A binder at this site on a DUF2493 domain-containing protein must satisfy several kinds of chemistry at once. A stretch of strand offers both hydrophobic side chains and backbone groups available for hydrogen bonding, while the surrounding loops and helices add prolines, a tryptophan and scattered charges.

The target sequence: MKVIVAGSRSITSQDMVDRAIEESGFSVSVLVSGGARGVDRMGEKWAESQPIPYLVYPADWGEHGKSAGYIRNAEMAEWADALVAVWDGKSRGTKHMIETAHKSDMPIFVWFSDGRDPKEFTPVN

The starting design, a 63-residue minibinder: QSEVEYTKEEAIDIMVAIAGIMVRIIRRYVKNGGSGDEEETVDELTTNMKQFEKLLELLEAAQ

Backbone model:
Amino acid sequence: MKVIVAGSRSITSQDMVDRAIEESGFSVSVLVSGGARGVDRMGEKWAESQPIPYLVYPADWGEHGKSAGYIRNAEMAEWADALVAVWDGKSRGTKHMIETAHKSDMPIFVWFSDGRDPKEFTPVN
Amino acid sequence: QSEVEYTKEEAIDIMVAIAGIMVRIIRRYVKNGGSGDEEETVDELTTNMKQFEKLLELLEAAQ
């Protein structure tokens, strides 16, 4: 599967990100990254350690300003098959990634850094 | 986790996506007149090119 790994920039634990990917049960053949600090970069490091290839989608801050991250998230969701999100329950960028993947009707695995149980979203169709 | 194997179709699909991303990075750089973002542009291109090369090596090794 082509799997997006995204999450809150406040998260600093490589082990947490590794565990979230592995507990998702997704068979990751290529990792899709937004290139942000935190979870995105730790997902890239996880891919390197397997090893598997990963893609880093750019954001065009110059053209789209504040919306560049949201546009990048939509592009990733259009190409990928599933999402693993590692979320502090608060960050708006991660919320947007989850909502965008949900609109694309893909499998989603959410690992919460605040101690909540993981949450799964299963495709309707 | 064992080695991941790709069909020819899967590997081509991934390489096309990487190529598209690299074109977008270059277009952004050219559109911005090459100012302010050169180091970031090189890093982004280098990262994506390394993934392309890894896939190409896997395809070559499978022959």
């Amino acid at each position: 599967m082509k799997v997006i790994v995204a999450g809150s920039r406040s998260i600093t634990s490589q082990d947490m990100v590794d565990r979230a990917i592995e507990e998702s049960g997704f068979s990751v053949s290529v990792l899709v990254s937004g290139g942000a600090r935190g979870v995105d970069r730790m997902g890239e490091k996880w891919a390197e350690s397997q090893p598997i290839p990963y893609l880093v989608y750019p954001a065009d801050w110059g053209e789209h300003g504040k919306s560049a991250g949201y546009i990048r998230n939509a592009e990733m969701a259009e190409w990928a098959d599933a999402l693993v999100a590692v979320w502090d329950g608060k960050s708006r960028g991660t919320k947007h990634m989850i909502e965008t993947a949900h609109k694309s009707d893909m499998p989603i695995f959410v690992w919460f850094s605040d101690g909540r149980d993981p949450k799964e979203f299963t495709p309707v169709n | 986790q064992s080695e991941v194997e790709y069909t020819k179709e899967e590997a081509i699909d991934i390489m096309v996506a990487i190529a598209g991303i690299m074109v977008r990075i270059i277009r952004r750089y050219v559109k911005n007149g090459g100012s302010g973002d050169e180091e970031e542009t090189v890093d982004e291109l280098t990262t994506n090119m390394k993934q392309f090369e890894k896939l190409l090596e896997l395809l070559e090794a499978a022959q």

All structures and outcomes here are model predictions, untested by experiment. Each mutant is built on the best design so far, the incumbent, and compared with it. Edited residues always belong to the binder, and the partners they touch belong to the target.

The first mutant takes Lys31 to Arg, where the lysine forms a salt bridge with Glu63. The predicted affinity about equals the incumbent's, so the edit is not kept. Arginine bridges to both Asp60 and Glu63, suggesting that either cation serves this acidic patch.

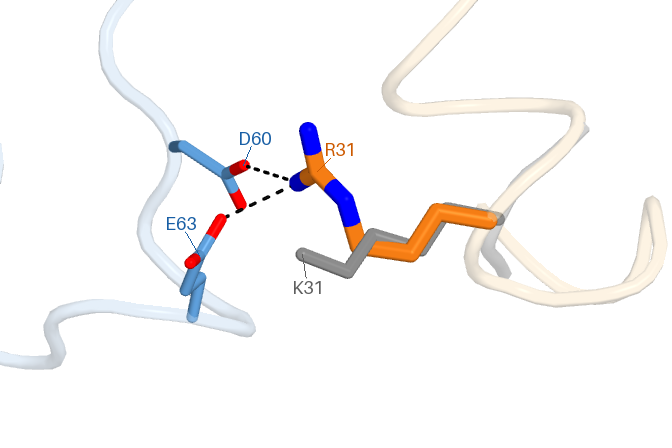
Lys31 to Arg beside target Asp60 and Glu63, with the old side chain gray, the new one orange and target residues blue. Dashes in these pictures mark polar contacts in a single prediction; the text follows the consensus of the predictions, so the two can differ.

Asp13 to His replaces the salt-bridge partner of Lys2. Mutant versus incumbent: they are predicted to bind about the same. Histidine only grazes Lys2 and Trp79, so that bridge appears dispensable in this design.

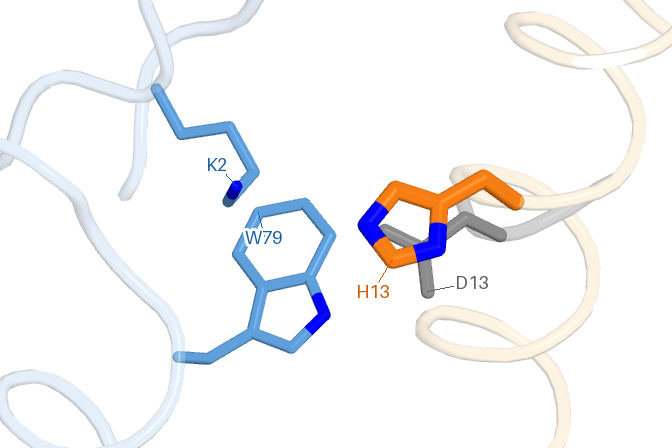
Asp13 to His, with target Lys2 and Trp79.

Gln51 to Trp alters a residue that lies against Tyr54 and hydrogen-bonds to its backbone. The modelled consequence is essentially preserved binding. The indole covers Ile52, Pro53 and Tyr54, but the hydrogen bond goes, as does one from binder Asn48 to the backbone of target Val56. Added packing may simply offset the lost polar contacts.

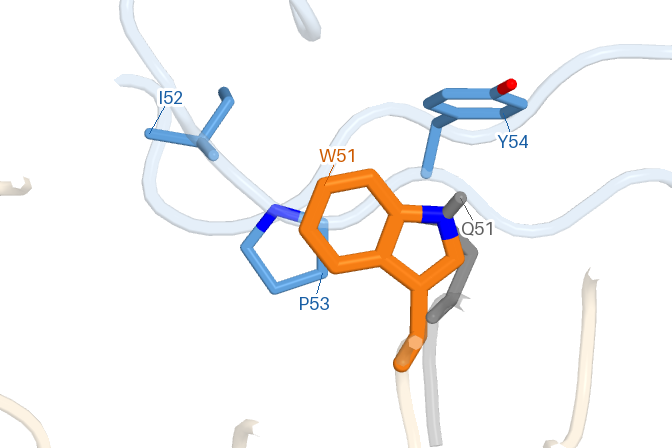
Gln51 to Trp, with target Ile52, Pro53 and Tyr54.

The next mutant combines Ala17 to Glu, Gln51 to Asn and Leu55 to Ala. The old residues touch Trp79, Tyr54 and Pro53, respectively. It is predicted to be a better binder and becomes the incumbent, with all three edits carried forward.

Glu17 extends across target Leu55, Tyr57 and Trp79 and hydrogen-bonds to Tyr57. Asn51 retains the Tyr54 contacts, while Ala55 has no lasting partner. Binder Asp13 gains a hydrogen bond to Trp79, and binder Arg28 loses one to the Ala59 backbone. Filling the space at position 17 is a plausible benefit, but no edit is isolated.

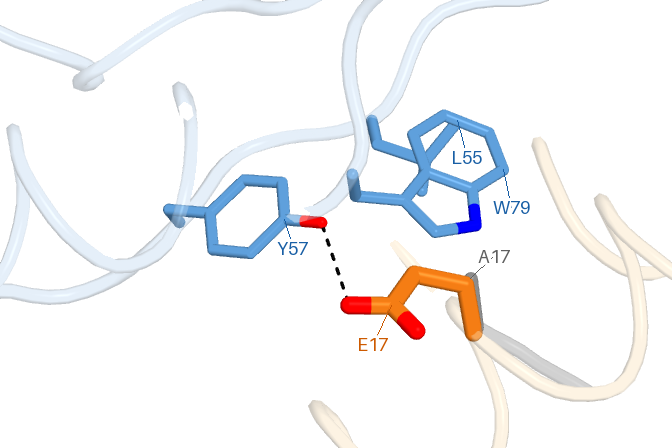
Ala17 to Glu, with target Leu55, Tyr57 and Trp79.

Tyr6 to Asn, Asp13 to Trp and Arg24 to Asn come together. Tyr6 rests against Ser29 and Pro53 and bonds to the Ser29 backbone, Asp13 engages Lys2 and Trp79, and Arg24 pairs with Glu75. Predicted affinity trails the incumbent's by a wide margin. The mutant cannot be placed reliably on the target, and the blame cannot be divided among the edits.

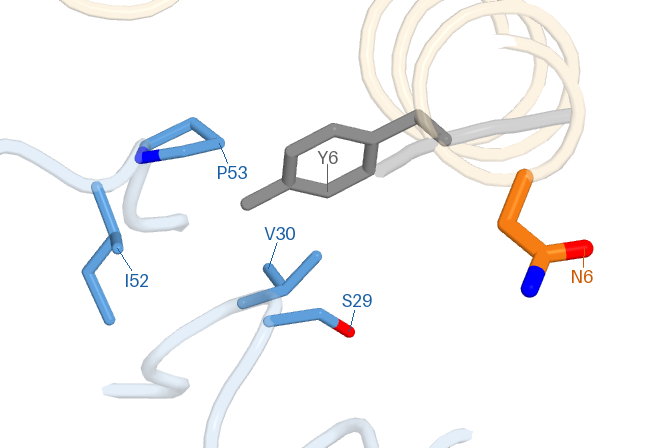
Tyr6 to Asn, with target Ser29, Val30, Ile52 and Pro53.

Ile21 to Thr changes a side chain nestled against Leu55, Tyr57 and Pro58. Against the incumbent, this mutant is predicted to bind far more weakly, and no dependable binding mode emerges. Threonine is smaller and probably brings a hydroxyl to a patch that needs hydrocarbon.

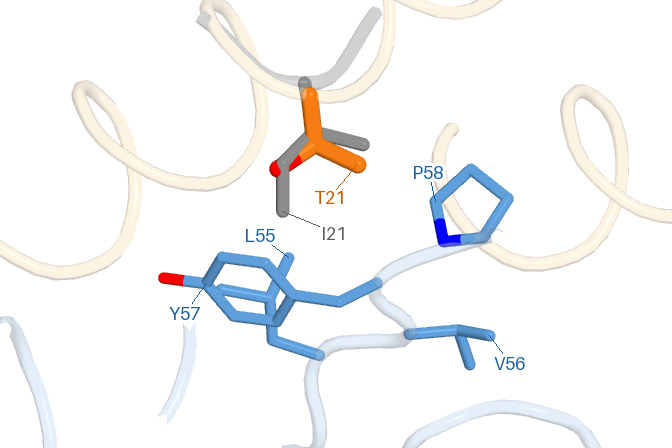
Ile21 to Thr, with target Leu55, Val56, Tyr57 and Pro58.

Another mutant joins Tyr6 to Gln, Ile14 to Tyr and Glu17 to Gln. These positions contact Ser29 and Pro53, Val30 and Trp79, and Leu55, Tyr57 and Trp79, respectively. The computed consequence is greatly weakened binding, with the complex left uncertain. Crowding at position 14 or loss of the ring at position 6 could be responsible, though Gln17 cannot be cleared.

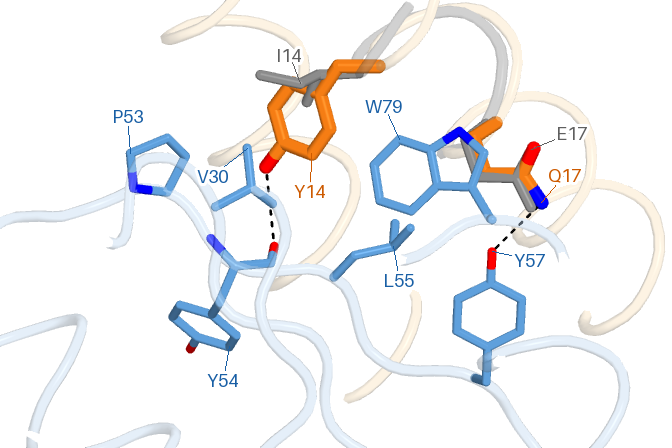
Ile14 to Tyr and Glu17 to Gln, with target Val30, Pro53, Leu55, Tyr57 and Trp79.

Val4 to Phe, Glu17 to Ile and Arg28 to Tyr replace residues touching Ser29, the patch around Tyr57, and Asp60, respectively. This mutant is expected to be a worse binder than the incumbent. Both new rings touch more of the target, but Ile17 cannot hydrogen-bond to Tyr57. The links from binder Asp13 to Lys2, Ile21 to Leu55 and Asn48 to Val56 also disappear. The wider coverage may come at the expense of a close central fit.

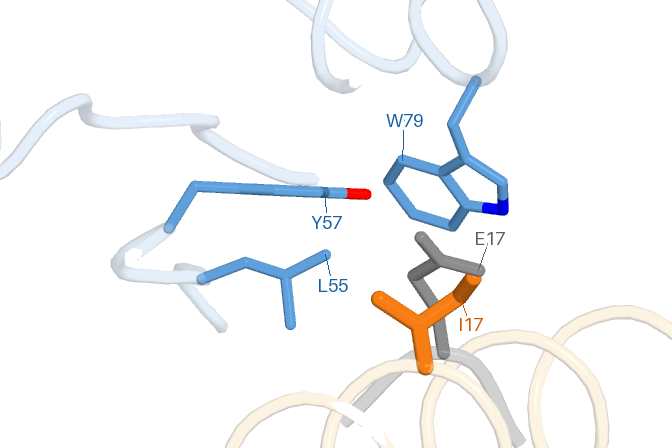
Glu17 to Ile, with target Leu55, Tyr57 and Trp79.

Ile18 to Val removes one carbon from a side chain that meets target Leu55. The predicted affinity trails that of the incumbent. Valine still touches Leu55, but presumably fills the space less well.

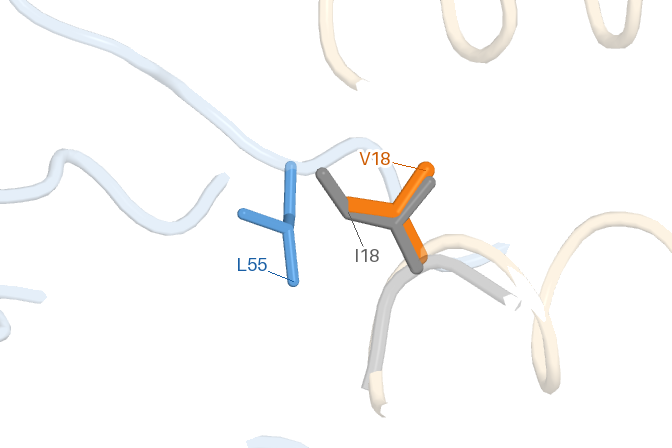
Ile18 to Val, with target Leu55.

Tyr6 to Lys exchanges the ring that lies on Ser29 and Pro53 for a flexible cation. Mutant versus incumbent: the mutant binds more weakly in the model. Lysine finds no stable partner. Binder Glu10 picks up a hydrogen bond to Ser29 and Asn51 reaches Pro53, apparently without making up for the tyrosine.

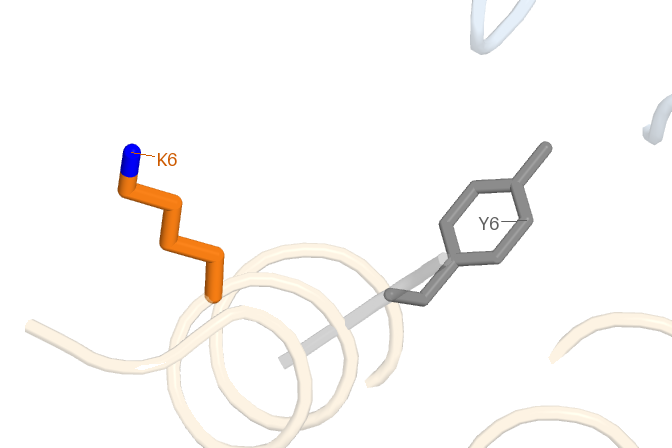
Tyr6 to Lys, with the old binder laid onto the new pose and no target residue near enough to draw.

Glu17 to Asp shortens the side chain spanning Leu55, Tyr57 and Trp79. The predicted consequence is severely weakened binding, with no trustworthy placement on the target. Since the starting design manages with alanine, shortness alone is an unlikely explanation. Aspartate may hold its charge too near hydrophobic surface, and it is also a poorer helix former.

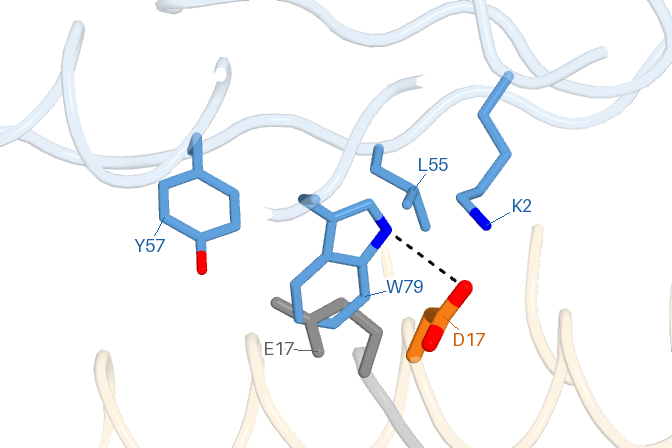
Glu17 to Asp, with target Lys2, Leu55, Tyr57 and Trp79.

Glu44 to Gln neutralizes a residue that only brushes Pro58. The mutant is predicted to be about as good a binder as the incumbent. Glutamine remains just as peripheral, and a new salt bridge from binder Arg28 to Asp60 brings no evident gain.

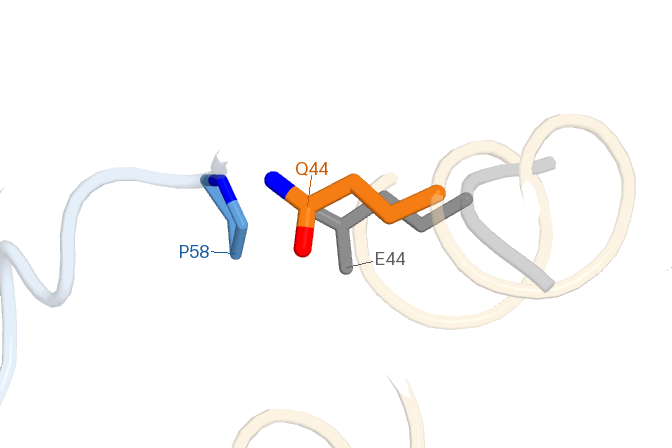
Glu44 to Gln, with target Pro58.

Glu17 to Lys reverses the charge on the hydrogen-bond partner of Tyr57. The computed affinity roughly equals the incumbent's. Lysine loses Tyr57 but still lies along Leu55 and Trp79, while binder Arg24 gains contact with Pro58 and its backbone. A long aliphatic stem that carries the charge outward seems to matter more than the sign of that charge.

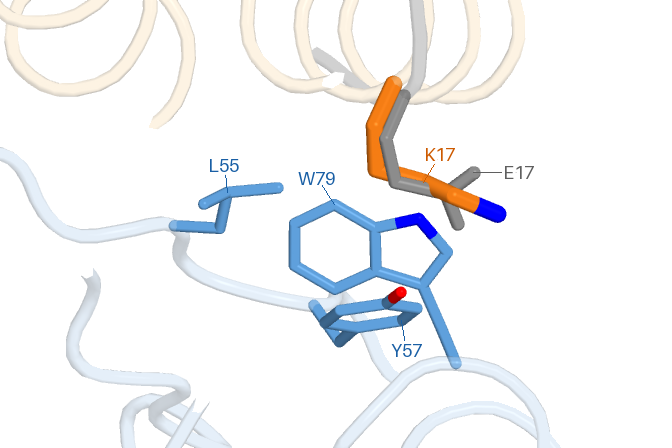
Glu17 to Lys, with target Leu55, Tyr57 and Trp79.

Ile18 to Leu moves the branch point of the side chain facing target Leu55. Against the incumbent, the mutant is predicted to bind far more tightly, and it takes over.

Leu18 has the same partner, but its neighbours adjust. Binder Arg28 regains its bond to the Ala59 backbone, Asn48 settles against Val56 and Lys54 against Ile52, while Ile21 leaves Pro58. Leucine's shape and greater helix propensity may seat both helices better, which would also fit the loss with short, beta-branched valine.

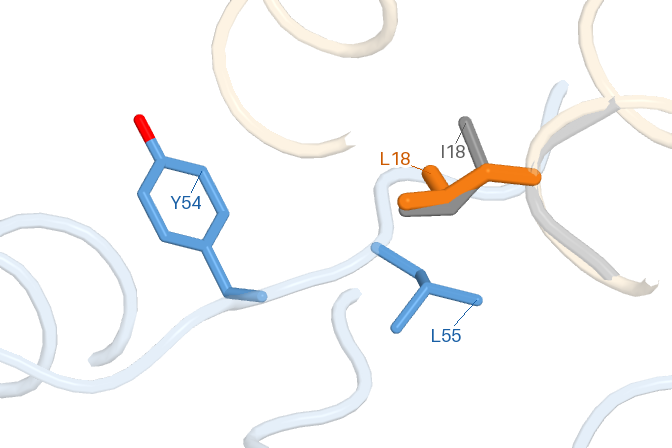
Ile18 to Leu, with target Tyr54 and Leu55.

Leu58 to Tyr enlarges a residue resting on Pro53. The modelled consequence is weakened binding. Tyrosine keeps that contact, but binder Lys54 loses Ile52 and Pro53, perhaps because the ring shifts this end of the second helix.

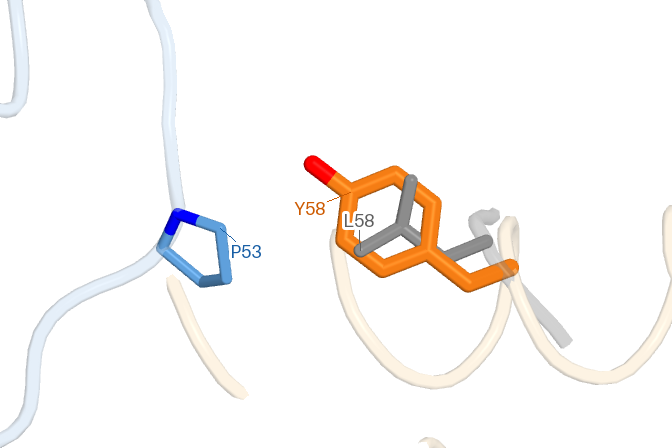
Leu58 to Tyr, with target Pro53.

Val4 to Ala, Glu17 to Asp and Ile25 to Val trim the side chains touching Ser29, the Tyr57 patch and Pro58, respectively. The mutant is predicted to be a much worse binder than the incumbent, and its position on the target is unresolved. Asp17 alone had a similar effect earlier, so little can be learned about the other two edits.

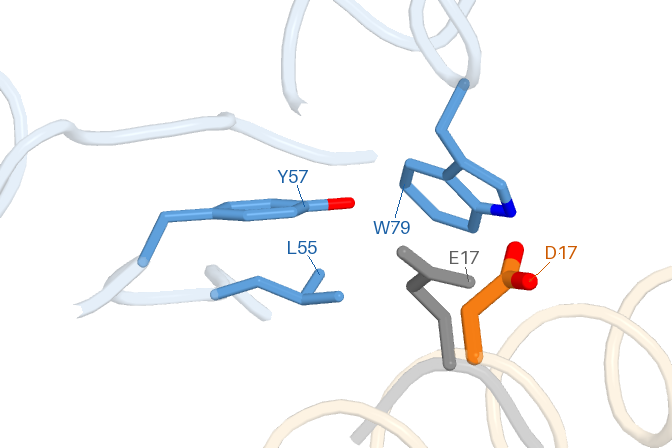
Glu17 to Asp, with the mutant laid onto the earlier design's pose beside target Leu55, Tyr57 and Trp79.

Lys54 to Leu replaces a chain lying along Pro51, Ile52 and Pro53. The expected affinity is about level with the incumbent's. Leucine touches only Pro53, so the lysine's broader reach seems to be optional.

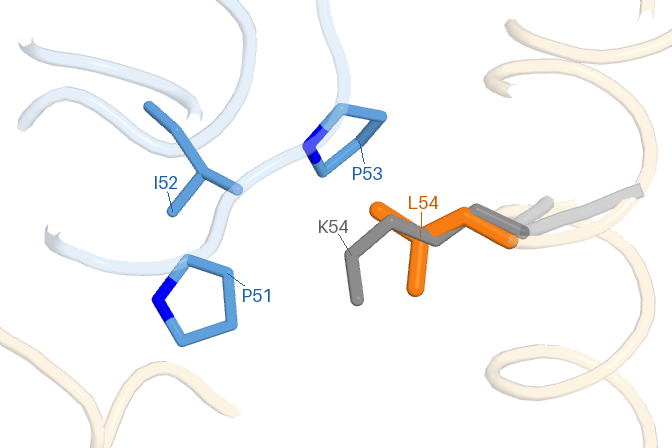
Lys54 to Leu, with target Pro51, Ile52 and Pro53.

Glu3 to Asn and Arg28 to Met accompany a repeat of Lys54 to Leu. Glu3 has no regular partner, Arg28 touches Asp60 and bonds to the Ala59 backbone, and Lys54 lies along Pro51 to Pro53. Mutant and incumbent are predicted to bind about equally. Asn3 stays free, Leu54 again meets Pro53, and Met28 gives up the hydrogen bond while lying against Pro58 and Asp60. These outer positions appear forgiving.

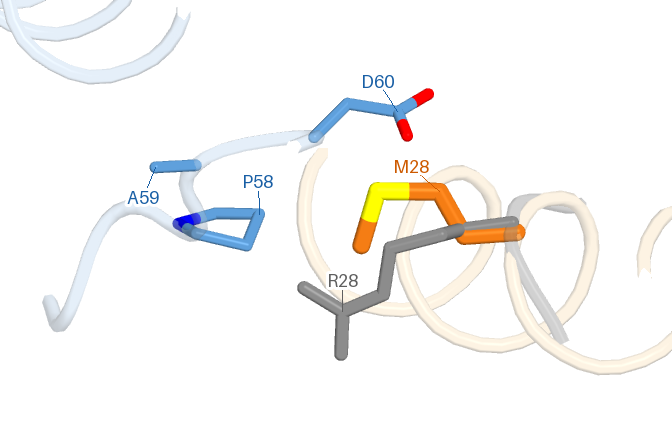
Arg28 to Met, with target Pro58, Ala59 and Asp60.

The best design overall carries Ala17 to Glu, Ile18 to Leu, Gln51 to Asn and Leu55 to Ala. It is predicted to bind far better than the starting design, through a confidently modelled interface.

Its sequence: QSEVEYTKEEAIDIMVELAGIMVRIIRRYVKNGGSGDEEETVDELTTNMKNFEKALELLEAAQ

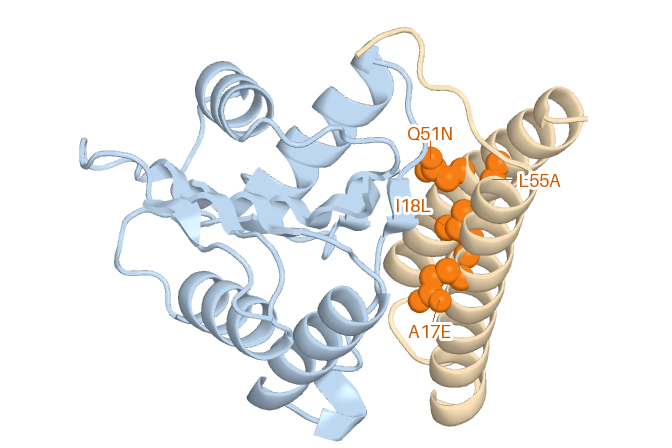
The final complex, with the target pale blue, the binder pale orange and side chains that differ from the start as orange spheres.

The predictions favor a closely fitted hydrophobic centre over target Leu55 and Tyr57. That means leucine at binder position 18, isoleucine at 21 and a long-stemmed residue, glutamate or lysine, at 17, which also reaches target Trp79. Around this centre, they favor binder Tyr6 on target Ser29 and Pro53, and leucine over tyrosine at binder position 58. In the best model, binder Asn48 and Asn51 also hydrogen-bond to the target strand's backbone at Val56 and Tyr54, while Ile14 and Ile25 cover target Val30 and Pro58.

The substitutions to avoid, on these predictions, are aspartate at 17, threonine at 21, valine at 18 and lysine at 6. Binder positions 13, 28, 31, 44, 51 and 54 tolerate some change, but extra salt bridges or larger rings there bring no clear predicted gain.